A glutamate, flanked by a valine and an aspartate, sits in a loop leading into a short helix of the target, a DUF5839 family protein from Enterococcus (possibly just one domain of it). A nanobody is designed against this patch. All structures and outcomes here are computed, and none has been confirmed by experiment.

Target sequence: NLTNHKIQKNELLNKLYPENAIKAHFGDANHMYSWFIPKRFRGKINAGDQVKVLNRNSTDVVMITDIYVEDEDIIKYMKPVIKLVNKNKGTRGAS

Starting nanobody: QVQLQESGGGLVQAGGSLRLSCAASGNIFSIYSTGWYRQAPGKEREFVAAILWNGETYYADSVKGRFTISRDNAKNTVYLQMNSLKPEDTAVYYCASARKSYWGQGTQVTVSS

Numbering is sequential along each chain. Initially, the binder's S33 in CDR1 hydrogen bonds to that glutamate, target E70. In CDR2, binder W53 and N54 meet the region around target M32 and S34, while binder A50, L52 and Y58 cover target I74, Y77 and M78. CDR3 supplies R99 and K100 opposite the acidic loop, and framework Y37 and F47 lean on the target helix. Each variant is compared with the parent, the best design so far, and its changes are kept only if it does better.

Is the variant with L to I at position 52 and R to I at position 99 worth pursuing for binding? Yes, it is predicted to bind better, and it becomes the parent. Binder R99 lies against target V69 and E70 without a salt bridge, and isoleucine meets V69 and D71 instead, so a compact nonpolar group may suffice here. Binder I52 only grazes target I74, where leucine rested, but binder Y58 now reaches it. Binder W53 loses its hydrogen bond to target Y68. Neither change can be credited alone.

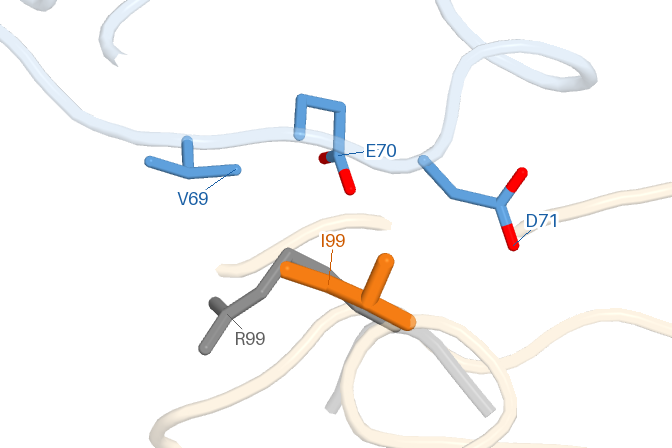
R to I at binder position 99 beside target V69, E70 and D71, with the old side chain gray, the new one orange and target residues blue. Only one of the repeated predictions is pictured each time, with dashes for its possible hydrogen bonds; the text follows the consensus of the predictions, so the two can differ.

Is the variant with E to S at position 56, Y to F at position 59 and I to L at position 99 a weaker or stronger partner? Stronger, the prediction says, and all three changes carry forward. Leucine in CDR3 spans target V69, E70 and D71, perhaps because its branch lies farther from the backbone. In CDR2, S56 gives up the glutamate's contact with target Y33 and hydrogen bond to the target S34 backbone, but also removes a negative charge near an acidic site. Binder residue 59 skims target Y77 either way.

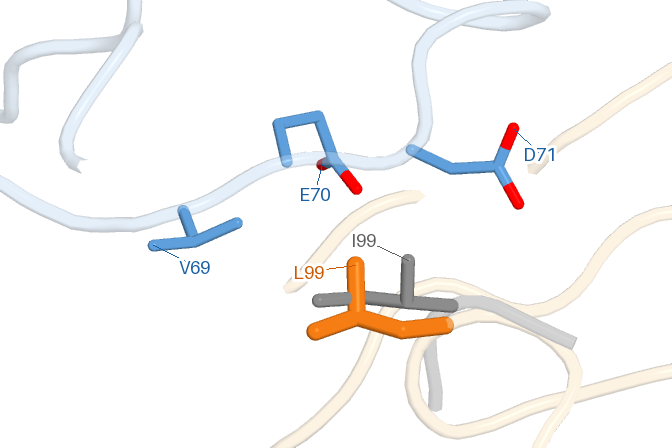
I to L at binder position 99, with target V69, E70 and D71.

How do A to Y at position 50 and W to Y at position 53 alter recognition of the target? Predicted recognition worsens greatly. Binder Y50 extends beyond alanine's partner, target I74, to touch D71 and hydrogen bond to E70. Binder Y53 keeps target K23 and S34 but trades tryptophan's packing against M32 and Y33 for a backbone hydrogen bond. The nanobody shifts and its Y37 leaves target D73, suggesting that the added bulk at 50 or the smaller ring at 53 disturbs the fit.

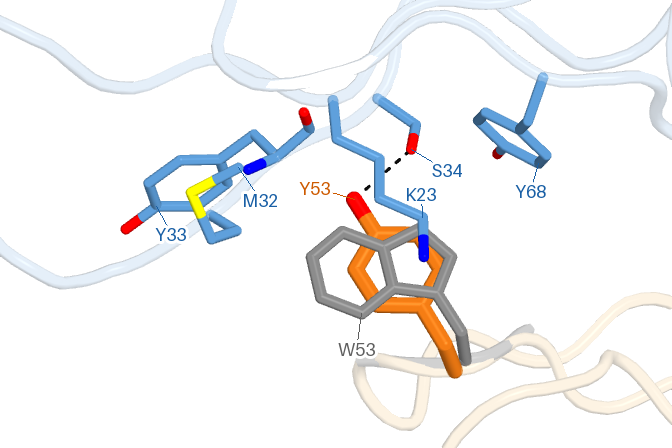
W to Y at binder position 53, with target K23, M32, Y33, S34 and Y68.

What happens to binding with S to E at position 33, N to F at position 54 and Y to H at position 58? It is expected to deteriorate sharply. Binder E33 replaces a hydrogen bond with a likely repulsion from target E70 and D71. Binder F54 cannot make asparagine's bond to the target M32 backbone, and it takes over target K23, M32 and Y33 from binder W53. Binder H58 gains a hydrogen bond to target S34 but loses Y77.

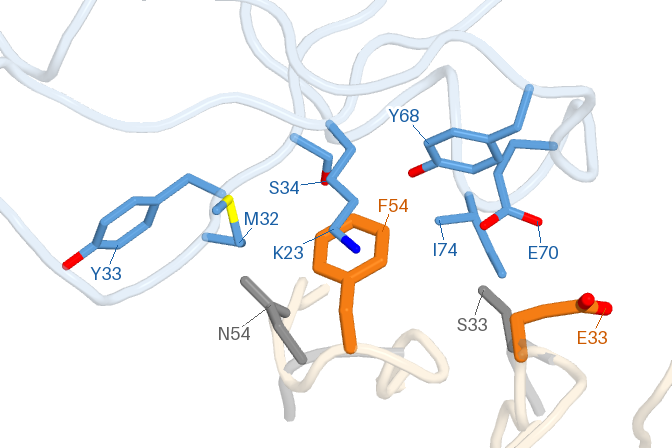
N to F at binder position 54 and S to E at position 33, with target K23, M32, Y33, S34, Y68 and E70.

Suppose S to R at position 33 and F to Y at position 59 were present. Would this be a poorer binder? Yes, a far poorer one in the model. Arginine might seem suited to target E70, but it hydrogen bonds to the target V69 backbone instead, and serine's bond is lost. New hydrogen bonds from binder Y37 and W53 do not compensate. Since binder residue 59 remains peripheral, the long arginine is the likelier cause.

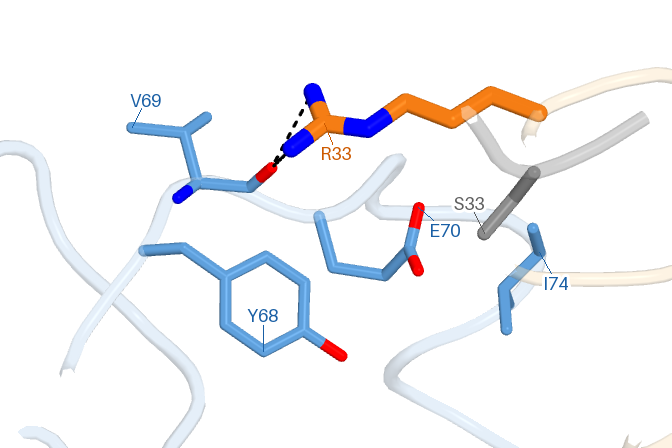
S to R at binder position 33, with target Y68, V69, E70 and I74.

Is the variant with Y to S at position 58 and L to R at position 99 worth synthesizing for tighter binding? No, predicted binding is much worse. The model cannot place the complex reliably, so only the old contacts offer clues. Serine is too small to cover target I74, Y77 and M78 as tyrosine does. The starting design docks with R99, which points toward the missing ring without proving it responsible.

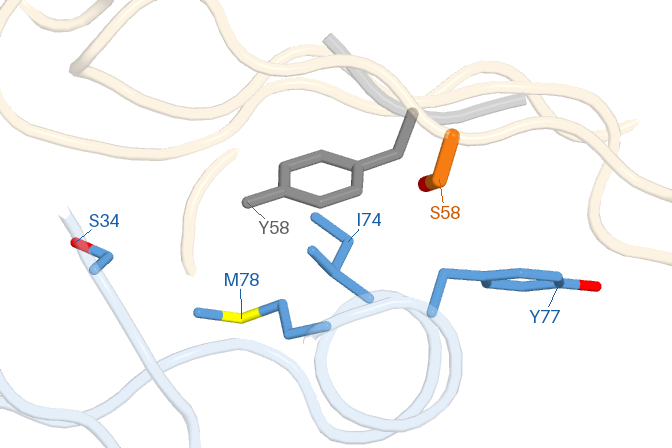
Y to S at binder position 58, with target S34, I74, Y77 and M78.

Is the variant with Y to A at position 58 and L to Y at position 99 worth pursuing? No, it is predicted to bind far worse, with no dependable arrangement. Alanine would leave the nonpolar patch around target I74 and M78 uncovered, while a rigid tyrosine might fit the target's V69 loop less well than leucine.

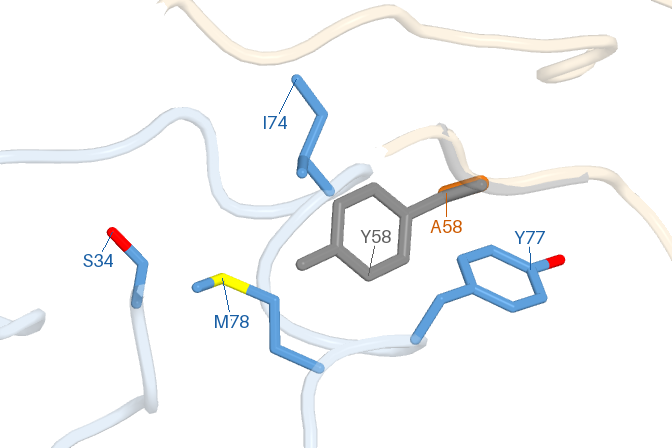
Y to A at binder position 58, overlaid on the parent's pose, with target I74, Y77 and M78.

Is the variant with N to D at position 54 and K to R at position 100 a weaker or stronger partner? Weaker, by prediction. Binder R100 preserves lysine's salt bridges to target D71 and D73, and binder Y37 gains hydrogen bonds to both. Binder D54 moves from the backbone of target M32 to that of S34 and touches Y33. Aspartate lacks asparagine's donor group and adds negative charge, which may matter, though the contacts do not clearly explain the decline.

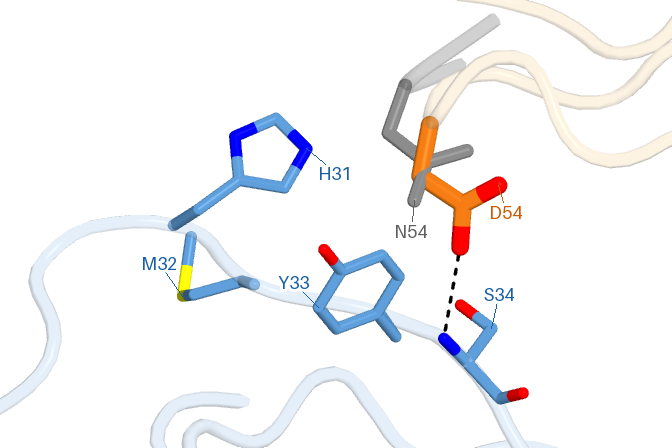
N to D at binder position 54, with target H31, M32, Y33 and S34.

How do N to D at position 54 and K to L at position 100 alter recognition? Modelled recognition is much worse. Binder D54 again bonds to the target S34 backbone, but L100 finds no lasting partner, and neighboring L99 slips off target E70 and D71. This variant differs from the previous one only at position 100, so its larger drop suggests that target D71 and D73 favor a positive charge over a hydrocarbon.

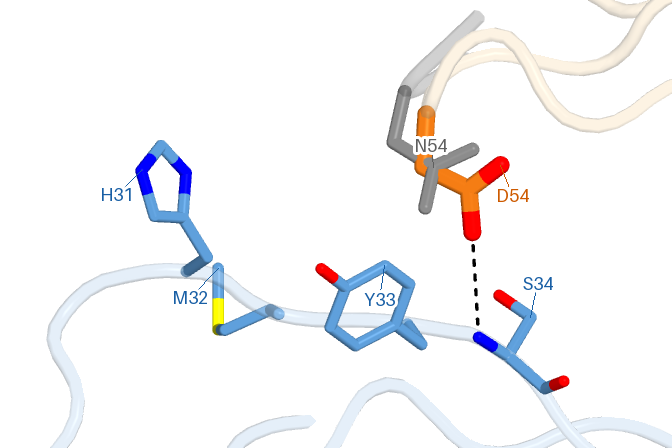
N to D at binder position 54, shown with target H31, M32, Y33 and S34.

What happens to binding with I to S at position 52, Y to M at position 58 and F to I at position 59? It is predicted to weaken. In the parent, binder I52 rests against target I74, a contact that serine lacks. Binder M58 holds target I74 and Y77 but misses M78, and binder residue 59 stays marginal. Thinner nonpolar coverage of the helix plausibly outweighs the extra contacts of binder W53 with target Y68.

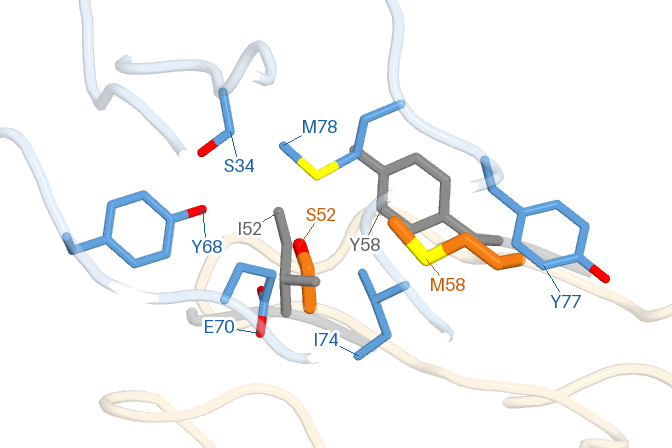
Y to M at binder position 58 and I to S at position 52, with target I74, Y77 and M78.

Suppose S to N at position 33, Y to L at position 58 and L to Q at position 99 were present. Would this be a poorer binder? Yes, predicted binding falls steeply and the docking becomes uncertain. The changes enlarge the partner of target E70, remove the ring over target Y77 and M78, and put a polar amide beside target V69. Their effects cannot be separated.

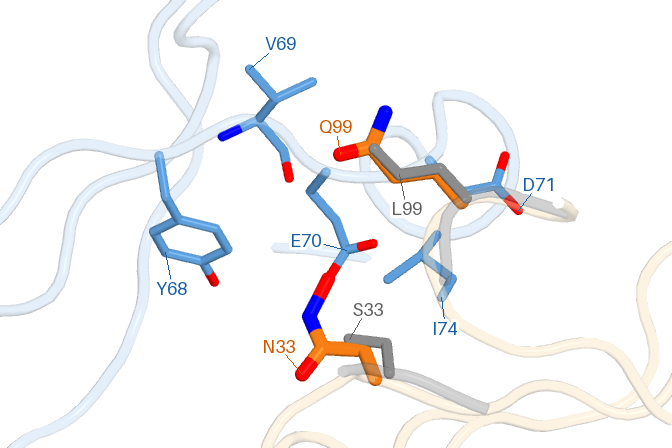
L to Q at binder position 99 and S to N at position 33, with target V69, E70 and D71.

Is the variant with S to I at position 33 and L to Y at position 99 worth synthesizing? No, it is expected to bind much worse, and no trustworthy complex emerges. Isoleucine has no hydroxyl for target E70, and tyrosine may crowd the same loop. Binder Y58 is intact here, so that ring alone does not appear to secure the interface.

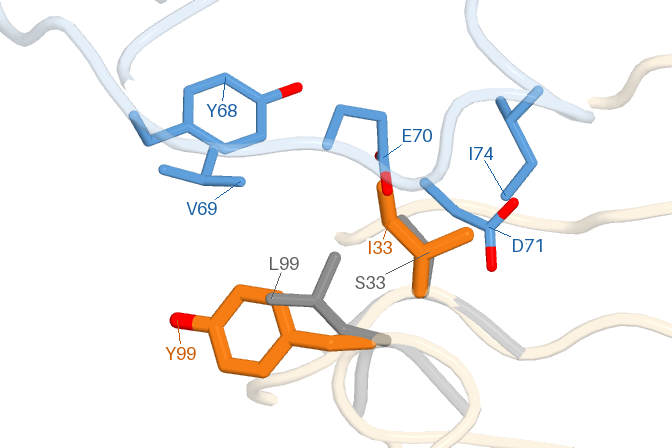
L to Y at binder position 99 and S to I at position 33, overlaid on the parent's pose, with target V69, E70 and D71.

Is the variant with I to L at position 52 and K to Q at position 100 worth pursuing? No, computed binding is worse. Binder Q100 still reaches target D71 and D73, but through neutral hydrogen bonds in place of salt bridges. Binder L52 only brushes target I74, where isoleucine sits firmly. Either loss could contribute.

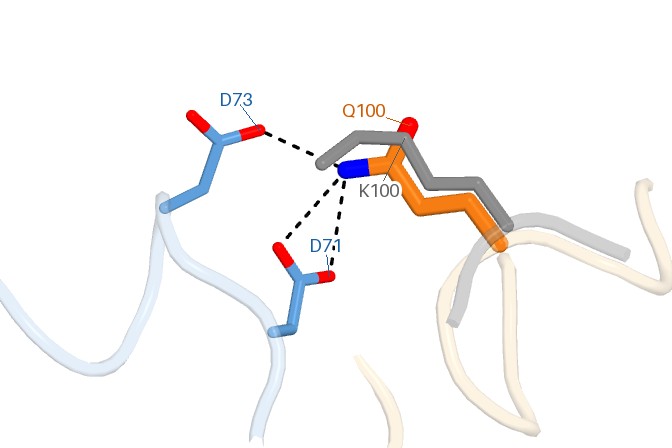
K to Q at binder position 100, with target D71 and D73.

Is the variant with I to K at position 52, N to W at position 54 and L to K at position 99 a weaker or stronger partner? Far weaker in the prediction, which settles on no reliable placement. The lysines bring charge to positions that touch nonpolar target I74 and V69, and tryptophan replaces the small amide bonded to the target M32 backbone. Adding positive charge near an acidic site is apparently not enough.

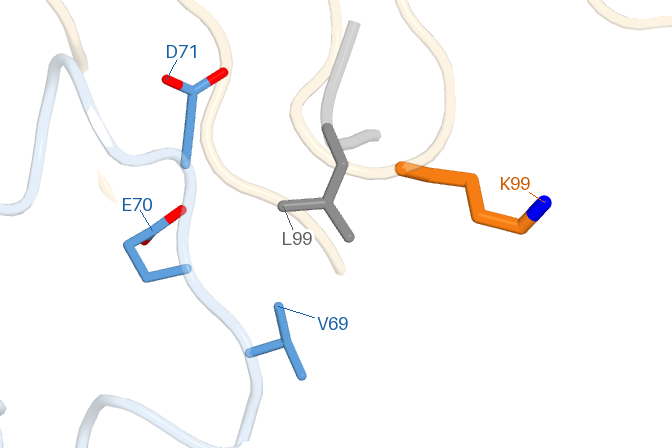
L to K at binder position 99, overlaid on the parent's pose, with target V69, E70 and D71.

How do Y to E at position 58 and K to M at position 100 alter recognition? Predicted recognition worsens greatly, leaving the binding geometry unresolved. Glutamate would put a charge against target I74 and M78, and methionine, though similar to lysine in length, cannot form salt bridges with target D71 and D73.

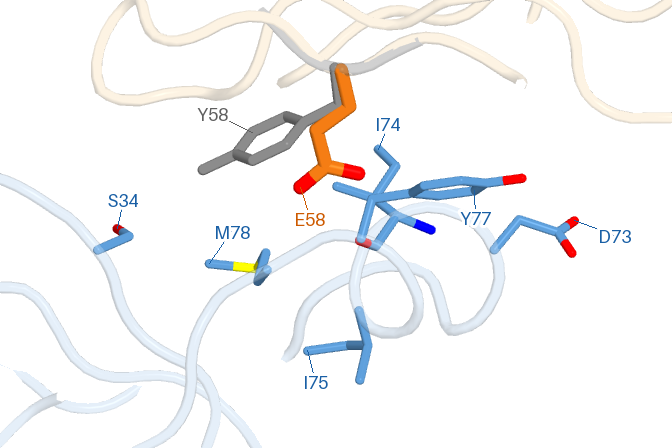
Y to E at binder position 58, overlaid on the parent's pose, with target I74, Y77 and M78.

What happens to binding with S to V at position 33 and K to R at position 100? It drops sharply in the model. Binder R100 keeps the salt bridges to target D71 and D73, whereas V33 loses the hydrogen bond to target E70 and makes no stable contact. The missing hydroxyl is the likelier explanation, especially as the earlier R100 variant, which retains serine, fares less badly.

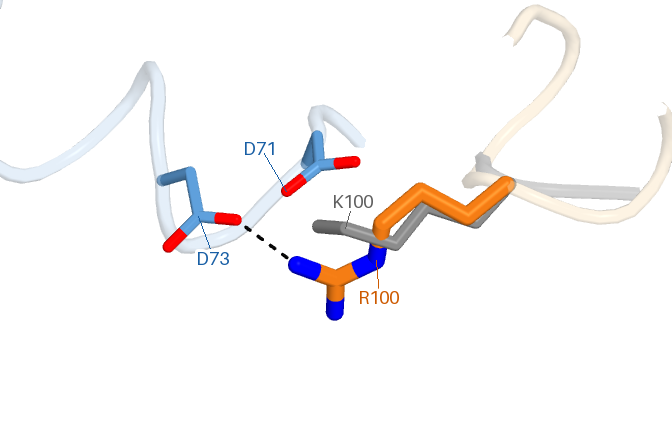
K to R at binder position 100, with target D71 and D73.

Suppose S to D at position 33 and K to Y at position 100 were present. Would this be a poorer binder? Yes, much poorer by prediction, with no credible docking. Aspartate would confront target E70 with a like charge, while tyrosine removes the positive partner of target D71 and D73. Both changes probably make the acidic loop harder to approach.

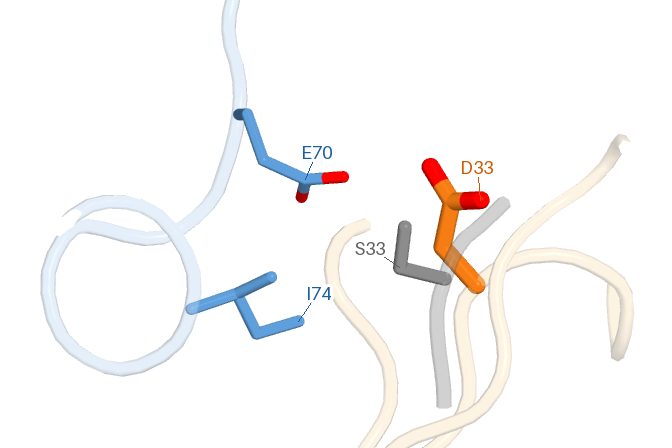
S to D at binder position 33, overlaid on the parent's pose, with target E70 and I74.

Is the variant with I to W at position 52 and L to H at position 99 worth synthesizing? No, predicted binding is far worse, and the model finds no convincing fit. Tryptophan may be too large for isoleucine's place beside target I74, and histidine offers a polar ring where leucine lies along target V69, E70 and D71.

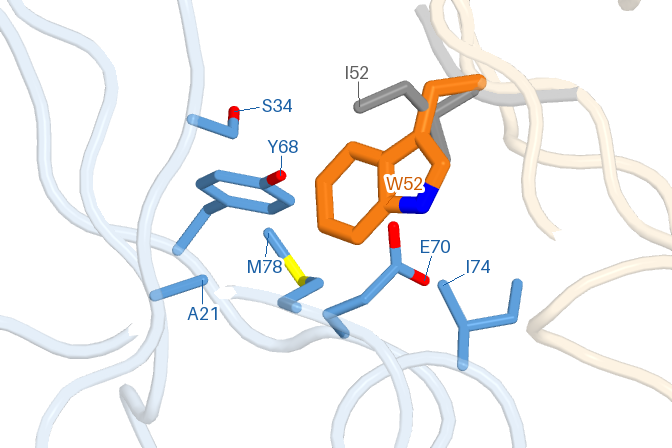
I to W at binder position 52, overlaid on the parent's pose, with target S34, Y68, E70 and I74.

The best design overall is the second variant, which differs from the start by I52, S56, F59 and L99. It is predicted to bind better than the starting nanobody, with a confidently modelled interface.

Final nanobody: QVQLQESGGGLVQAGGSLRLSCAASGNIFSIYSTGWYRQAPGKEREFVAAIIWNGSTYFADSVKGRFTISRDNAKNTVYLQMNSLKPEDTAVYYCASALKSYWGQGTQVTVSS

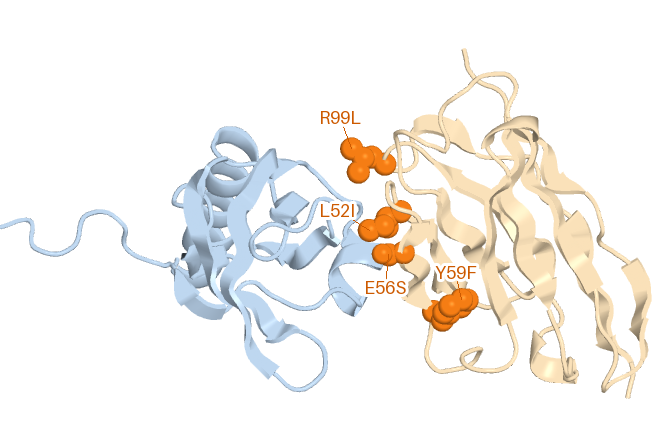
The whole final complex, with the target pale blue, the binder pale orange and side chains that differ from the start as orange spheres.

Because the changes come in groups, the preferences at single positions are inferences. Facing the target's acidic stretch, the predictions favor a small hydroxyl, binder S33, for target E70, a positive side chain, binder K100, for target D71 and D73, and leucine at binder position 99 along target V69 to D71. Over target I74, Y77 and M78, they favor nonpolar coverage from the binder's small A50, branched I52 and aromatic Y58, supported by framework Y37 and F47. Around target K23, M32 and S34, they favor the broad ring of binder W53 beside the neutral amide of N54. They disfavor acidic or larger residues at binder position 33, extra bulk at 50, 52 or 54, a small or charged residue at 58, polar or aromatic residues at 99, and loss of the charge at 100.